Antibody replacements against a Streptomyces STAS domain-containing protein

The target is a STAS domain-containing protein from Streptomyces: MPDDLSPARQHHGHHRLRGMGSRLLHPFRGRLFRVESTPDRVVVHLAGEMTTRNAVRTGKALEGLLRAGHVRLEIDLSEVTYLSSDGAAMFFMALRAAPRHGARVMATHAGPQARATLEVLGLLRVLEVYEGDGPSCSSCGNE

The starting Fv, with VH and VL each numbered sequentially: VH: QVQLVQSGAEVKKPGASVKVSCKASGYLFLITNIHWVRQAPGQGLEWMGYISAFYEMAKYNEKFKGKATMTSDTSASTAYMELSSLRSDDTAVYYCARSIVFNPRLNYWGQGTTVTVSS VL: DIVMTQSPSTLSASVGDRVTITCKASQSVSSYFAWYQQKPGKAPKLLISDASSLQSGVPSRFSGSGSGTEFTLTISSLQPDDFATYFCQQYYSYPWTFGQGTKLEIK

A model of the two together, with the target as the first chain:
């Protein structure tokens, strides 16, 4: 069985960190993303253009979510319209942080433009990237 | 536009030290390694090591451990290499070059810094 | 250290020629291999990475091939801008090492 100190075992119903509609942290206005979490995983839904301005802020938020003990972080790209090379820094920050917390990081719904950027940066060799949904999470939180 | 701009030429006496800078622009410094490559007059290229803003550590070619010290200042997007106890055979052009952390190709180079060590 | 040996050391050729430069590694470097061009007084310029991947902005007359221990750079129809020194490089294992260079000169 999992560790006695697992905070995920104390989840009280569903825990959703989102407002009405999508939260977008665009360079000019609004929040960049919305978060859906369960005891064992968190899904971060990004939208719009991912560029230098929002990449570091988003990356710091991802590091915070990994610090909270989730064993699986999914970064959903389905509403991302553009991913720049600097915008991809959030993935570097998540990948640097994940081993310290024993966490798995993946990108889901990665379209052709986003995949091309990730390929040029070498991220396809180190980041799990899916064109659709990620693998089923039947083993999340149990090892 | 990605650019690496190095500090100017240096003339030094044996036994002195020199610190070469490499200022980066046009990209996010955090996701890169800055490599140092030397070229003695009329000679080929020699990889000296790199400083990683991402890992916050340096990796050295063993030949240059103790001779070279590689550091960076992420807030200034600048890498540095200090050479100590200079000898005449340290006379060379020293290049900085960038790779992305997970893509190790050296696709952008500084203009080079000539270090001349003469007695 | 992995020794990279280029041949020839100097190559004389005319505009329009097909030229080939070879690089041998002292042990396998798989495809972790690159070619650079350097003109006098200038920094090296990356031409080819991963043995055969042409860099953006590099003319298509340049091509690379090989894997393991033997690699070839080919220029299919030499142009005046191509007279330079060419270096191979492995990035398979530390320390990274370069070949000694091949100077391509006007005949």

All structures and binding changes here come from computational prediction, not from measurement.

Round 1 makes VH F102T and N103S. Next to the starting design, our first template, this variant is predicted to bind far worse. In CDR-H3, Phe102 sits against target Phe92, Gly122, Leu123 and Val126, while Asn103 hydrogen-bonds to the backbone of target Val120. The variant cannot be placed reliably. Threonine probably covers too little of this hydrophobic patch, and serine may not reach the backbone.

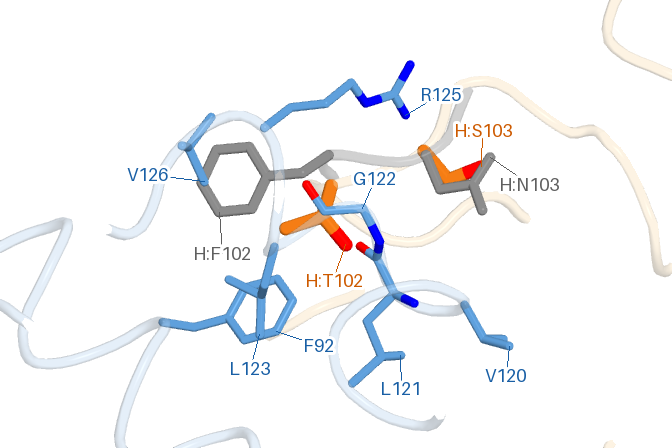
VH F102T and N103S overlaid on the template pose, with old side chains gray, new ones orange, and target residues including Phe92, Val120 and Leu123 blue. Only one of the repeated predictions is pictured each time, with dashes for its possible hydrogen bonds; the text goes by what most predictions agree on, which may be fewer bonds.

Round 2 combines VH L28N, V101S and F102M. The predicted effect is much weaker binding. In the template, VH Leu28 makes a backbone hydrogen bond to target Asp86, and VH Val101 grazes target Phe92. No dependable pose emerges. Flexible methionine may substitute poorly for the ring of VH Phe102, though the two polar replacements could also contribute.

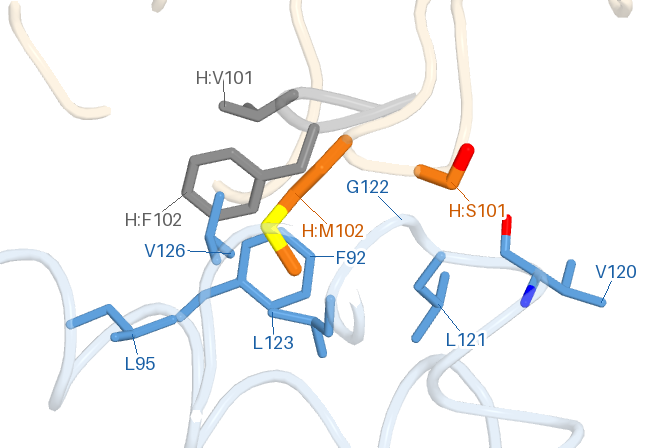
VH F102M and V101S overlaid on the template pose near target Phe92, Leu123 and Val126.

In round 3, VH L30D and R105S sharply decrease predicted affinity. Leu30 of CDR-H1 originally rests on target Met93, whereas Arg105 of CDR-H3 only brushes target Val120. The new contacts are uncertain. A carboxylate beside methionine is plausibly costly, but its effect cannot be separated from losing the arginine.

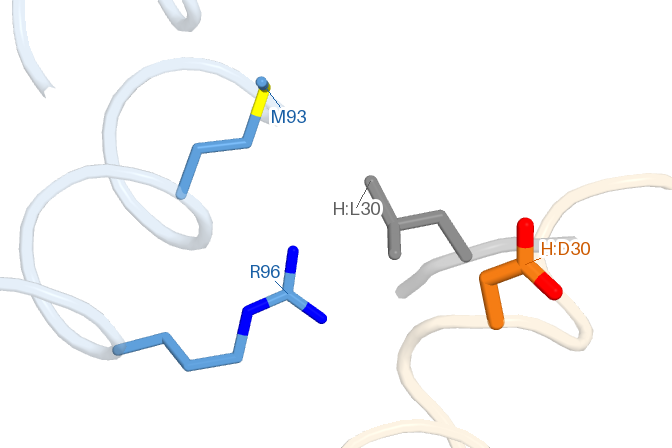
VH L30D with target Met93 and Arg96.

For round 4, swap in VH I31H and V101T, and the antibody is expected to end up a much weaker binder. VH Ile31 lies against target Ala89 and Phe92, with VH Val101 at the edge of the same phenylalanine. Both replacements bring polar atoms to a nonpolar surface, which may be why no convincing complex is found.

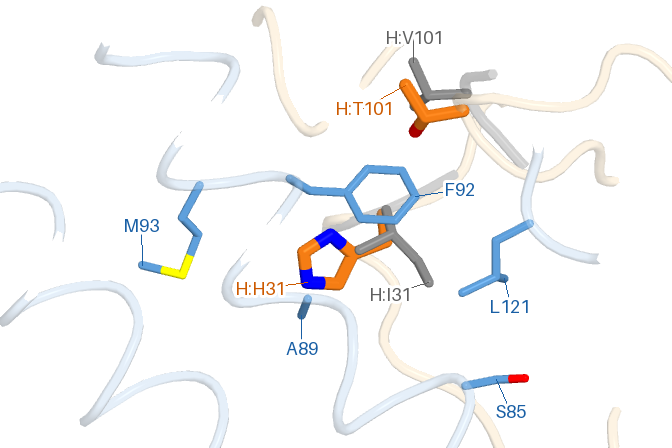
VH I31H and V101T overlaid on the template pose near target Ala89 and Phe92.

Round 5 tries VH I31V, N103F and P104Y. Predicted affinity is far lower than the template's, and the pose is unresolved. Valine shortens the side chain facing target Ala89 and Phe92, phenylalanine cannot reproduce asparagine's hydrogen bond to target Val120, and removing the proline near target Arg125 may loosen CDR-H3. Any of these could matter.

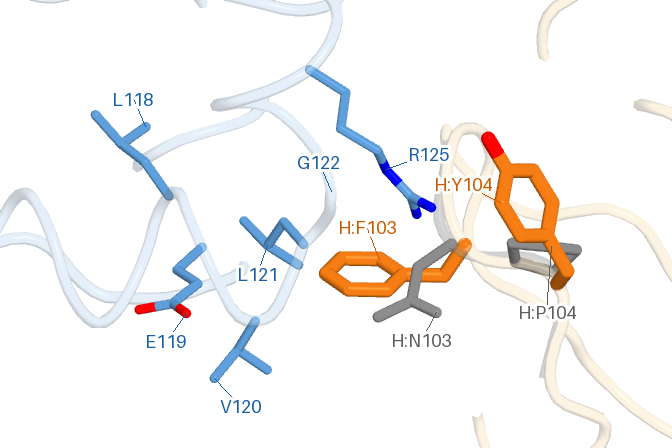
VH N103F and P104Y overlaid on the template pose near target Val120 and Arg125.

Round 6 makes VH L28F, I100F and N107D. Next to the template, this variant is predicted to bind better. VH Phe28 keeps the backbone bond to target Asp86 and adds packing against that residue, Val56 and Ala89. VH Phe100 touches target Leu121 but gives up isoleucine's contact with Phe92, which VH Val101 takes over as the pose shifts. VL Tyr32 and Tyr92 reach target Pro7 and Ser6, respectively. VH position 107 has no lasting contact before or after. All three replacements enter the template, their separate contributions unknown.

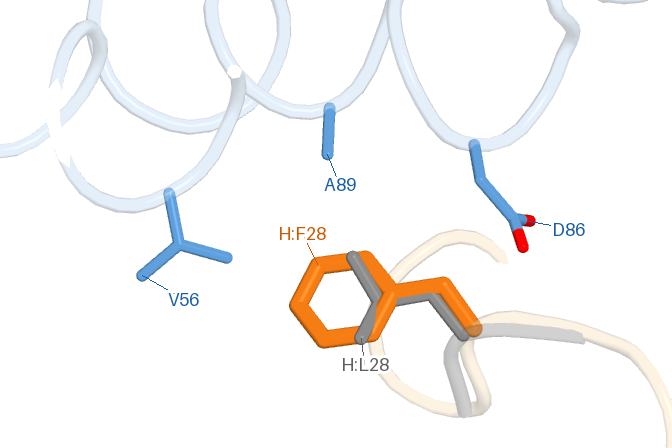
VH L28F near target Val56, Asp86 and Ala89, with the previous binder overlaid on the new pose.

Round 7 pairs VH F28M with F100T. The computed effect is that binding gets much weaker. One lost ring lay against target Val56, Asp86 and Ala89, the other against target Leu121. Small, polar threonine may cover that leucine poorly, but there is no trustworthy pose to confirm this.

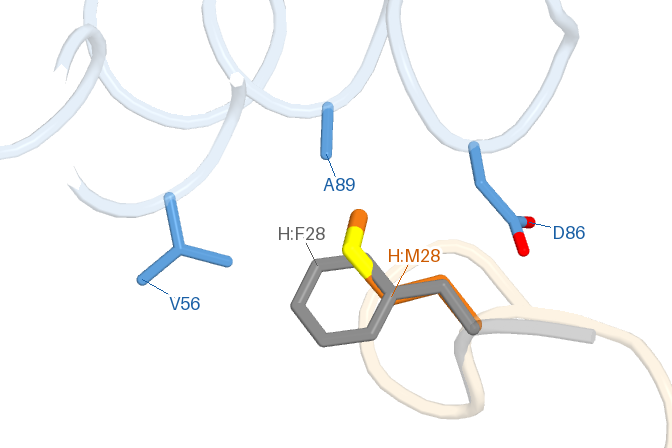
VH F28M overlaid on the template pose near target Val56, Asp86 and Ala89.

In round 8, VH F28L alone leaves predicted affinity about the same. Leucine loses the ring's contacts with target Val56 and Ala89 but keeps the packing and backbone bond at Asp86. This reversion suggests that round 6 owes its gain to VH I100F, N107D or both. The template retains VH Phe28.

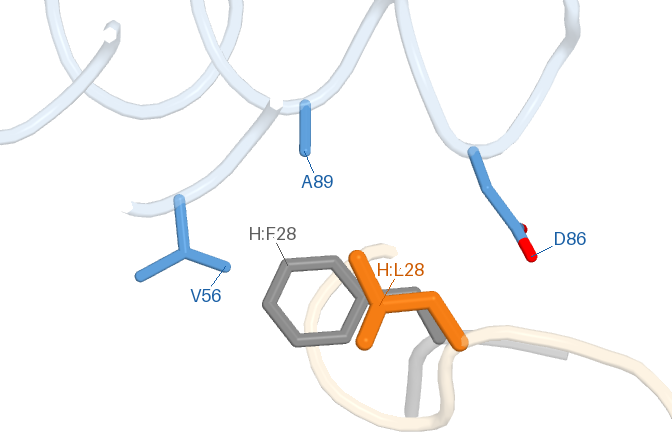
VH F28L with target Val56, Asp86 and Ala89.

For round 9, swap in VH R105D, and the modelled antibody ends up a far weaker binder. Neither side chain contacts the target consistently. Elsewhere, VL Asp50 gains a salt bridge to target Arg125, while VL Tyr92 lets go of target Ser6, Pro7 and Ala8. Direct contacts do not explain the loss, though reversing the charge might disturb CDR-H3.

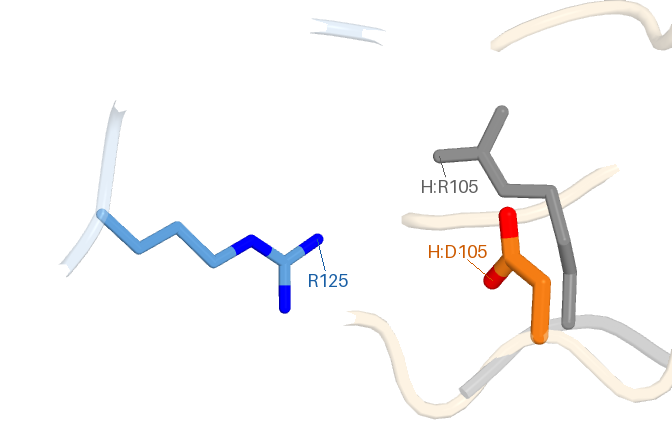
VH R105D with target Arg125.

Round 10 tries VH Y27R. Compared with the template's, its computed affinity is lower. Tyrosine skims target Asp86, and arginine merely skims target Thr52. Neighbouring VH Phe28 loses its backbone bond to target Asp86, and VL Tyr92 loses target Pro7 and Ala8. These losses may outweigh the gains, which include a salt bridge from VH Glu56 to target Arg96.

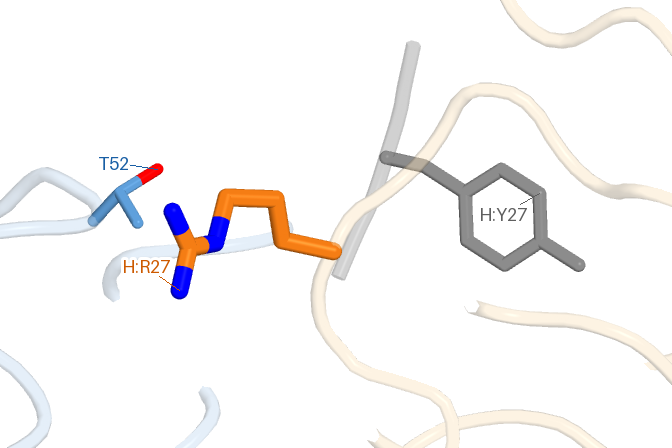
VH Y27R near target Thr52, with the previous binder overlaid on the new pose.

Round 11 makes VH T32I and F54Y. This variant is predicted to bind better than the template. In CDR-H2, Tyr54 preserves phenylalanine's contacts with target Phe92 and Arg96, and its hydroxyl adds a hydrogen bond to the Arg96 backbone. That is a plausible source of the gain, although VH position 32, without a stable target contact in either form, could help indirectly. VL Asp50 also gains a salt bridge to target Arg125, while VL contacts with target Ser6 and Pro7 disappear. Both replacements are carried forward.

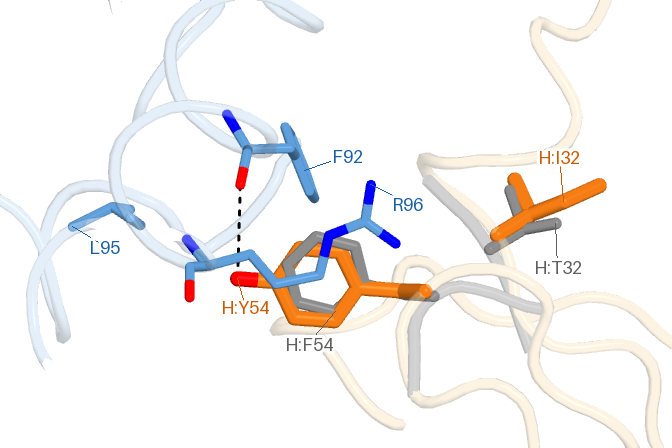
VH F54Y and T32I with target Phe92, Leu95 and Arg96.

Round 12 combines VH F100V and N103R with VL Y32N. The expected effect is much weaker binding. VH Arg103 trades the hydrogen bond to target Val120 for packing against Leu121 and Gly122, bringing its positive charge near target Arg125, where repulsion is likely. VH Val100 keeps target Leu121 but exchanges Val120 for Phe92. The pose shifts, and VH Phe28 loses its bond to target Asp86. VL position 32 makes no persistent contact either way.

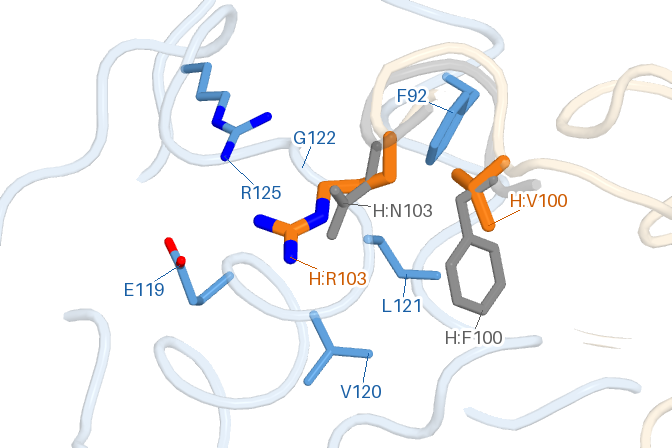
VH N103R and F100V with target Phe92, Val120, Leu121 and Arg125.

In round 13, VH F28V and I31V decrease predicted affinity. VH Val28 holds on to target Asp86 and Ala89 but misses Val56, while VH Val31 still meets target Ala89 and Phe92. Losing Val56 was harmless in round 8, so the contacts explain little. Perhaps the shorter side chains fit less snugly.

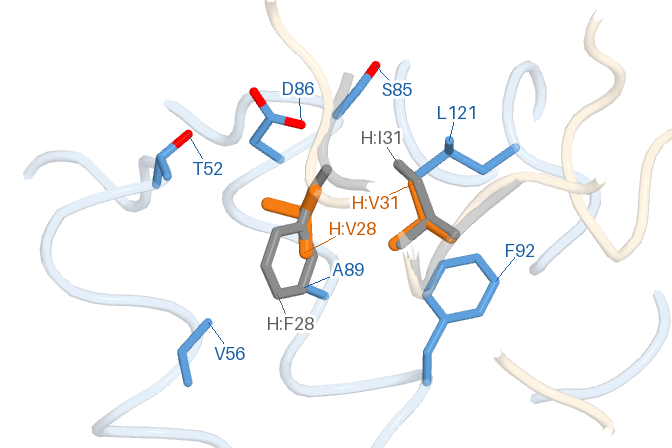
VH F28V and I31V with target Val56, Asp86, Ala89 and Phe92.

For round 14, swap in VH F28L again, and the antibody is predicted to end up a stronger binder. Leucine keeps target Asp86 and exchanges Val56 and Ala89 for Thr52. VH Leu30 gains contact with target Met93, while the salt bridge from VL Asp50 to target Arg125 goes. The same replacement was neutral before VH T32I and F54Y, so its value seems to depend on that background. VH Leu28 joins the template.

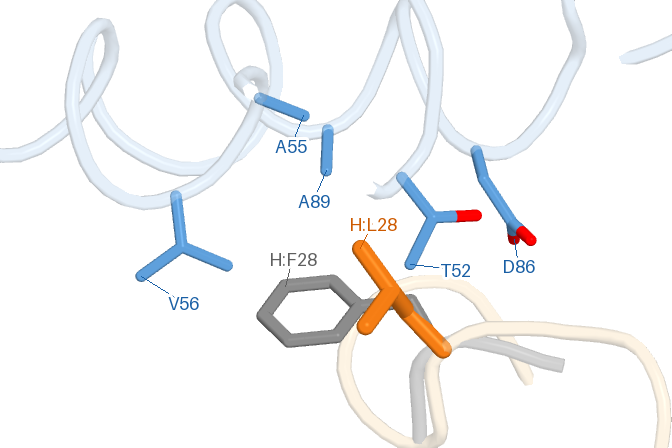
VH F28L near target Thr52, Val56 and Asp86, with the previous binder overlaid on the new pose.

Round 15 tries VL Y94I. Its modelled affinity is about the same as the template's. Tyr94 of CDR-L3 leans on target Asp3, a contact isoleucine does not maintain, while VH Glu56 gains a salt bridge to target Arg96. Either the changes offset each other or neither matters much. The template is unchanged.

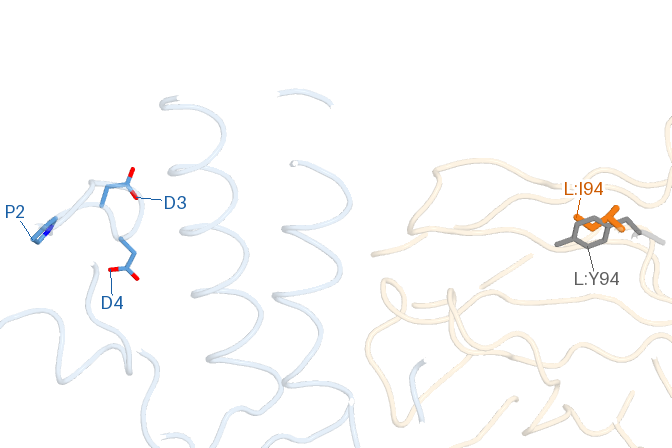
VL Y94I with target Pro2, Asp3 and Asp4.

Round 16 makes VH F102N and P104S. Next to the template, this variant is predicted to bind far worse, and it has no reliable pose. A small amide replaces the ring lying on target Phe92, Gly122, Leu123 and Val126, probably sacrificing hydrophobic packing. The proline only glances off target Leu5 and Arg125, but serine could make the loop floppier.

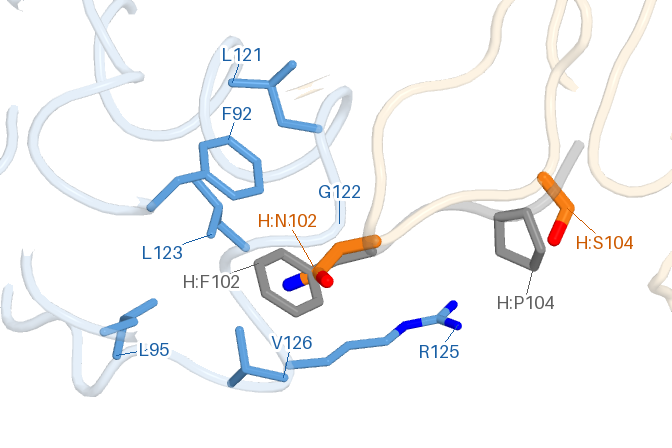
VH F102N and P104S with target Phe92, Leu123, Arg125 and Val126.

The best design comes from round 14. It carries VH T32I, F54Y, I100F and N107D, and is predicted to bind far better than the start, with a confidently modelled interface: VH: QVQLVQSGAEVKKPGASVKVSCKASGYLFLIINIHWVRQAPGQGLEWMGYISAYYEMAKYNEKFKGKATMTSDTSASTAYMELSSLRSDDTAVYYCARSFVFNPRLDYWGQGTTVTVSS VL: DIVMTQSPSTLSASVGDRVTITCKASQSVSSYFAWYQQKPGKAPKLLISDASSLQSGVPSRFSGSGSGTEFTLTISSLQPDDFATYFCQQYYSYPWTFGQGTKLEIK

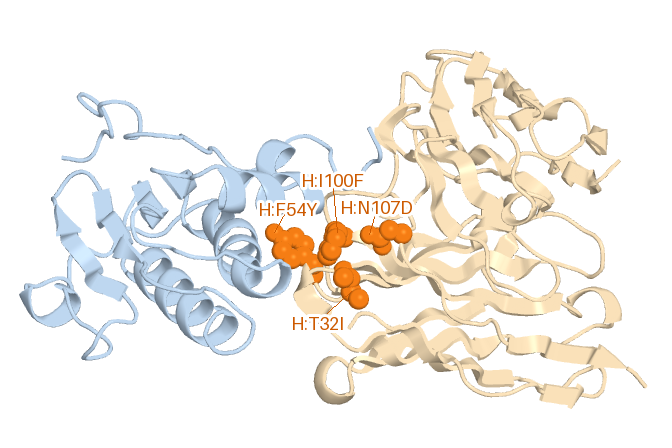
The final complex, with the target pale blue, the binder pale orange and side chains that differ from the start as orange spheres.

The predictions favor hydrophobic coverage of target Phe92 and the stretch from Val120 to Val126. In CDR-H3, that means phenylalanines at 100 and 102 around Val101, with neutral Asn103 bonding to the target backbone. In CDR-H1, aliphatic Leu30 and Ile31 cover target Met93, Ala89 and Phe92, while Leu28, which matches or beats phenylalanine, keeps a backbone bond to target Asp86. At VH 54, tyrosine offers both a ring for packing and a hydroxyl for the target backbone. Most of these preferences come from combined replacements, so VH Ile32 and Asp107 are worth keeping too.

The predictions disfavor smaller or more polar residues at the hydrophobic positions, a positive charge at VH 103 near target Arg125, arginine at VH 27, and replacing VH Pro104 or Arg105. VL position 94 appears more tolerant, and an extra salt bridge is not by itself a sign of better predicted binding.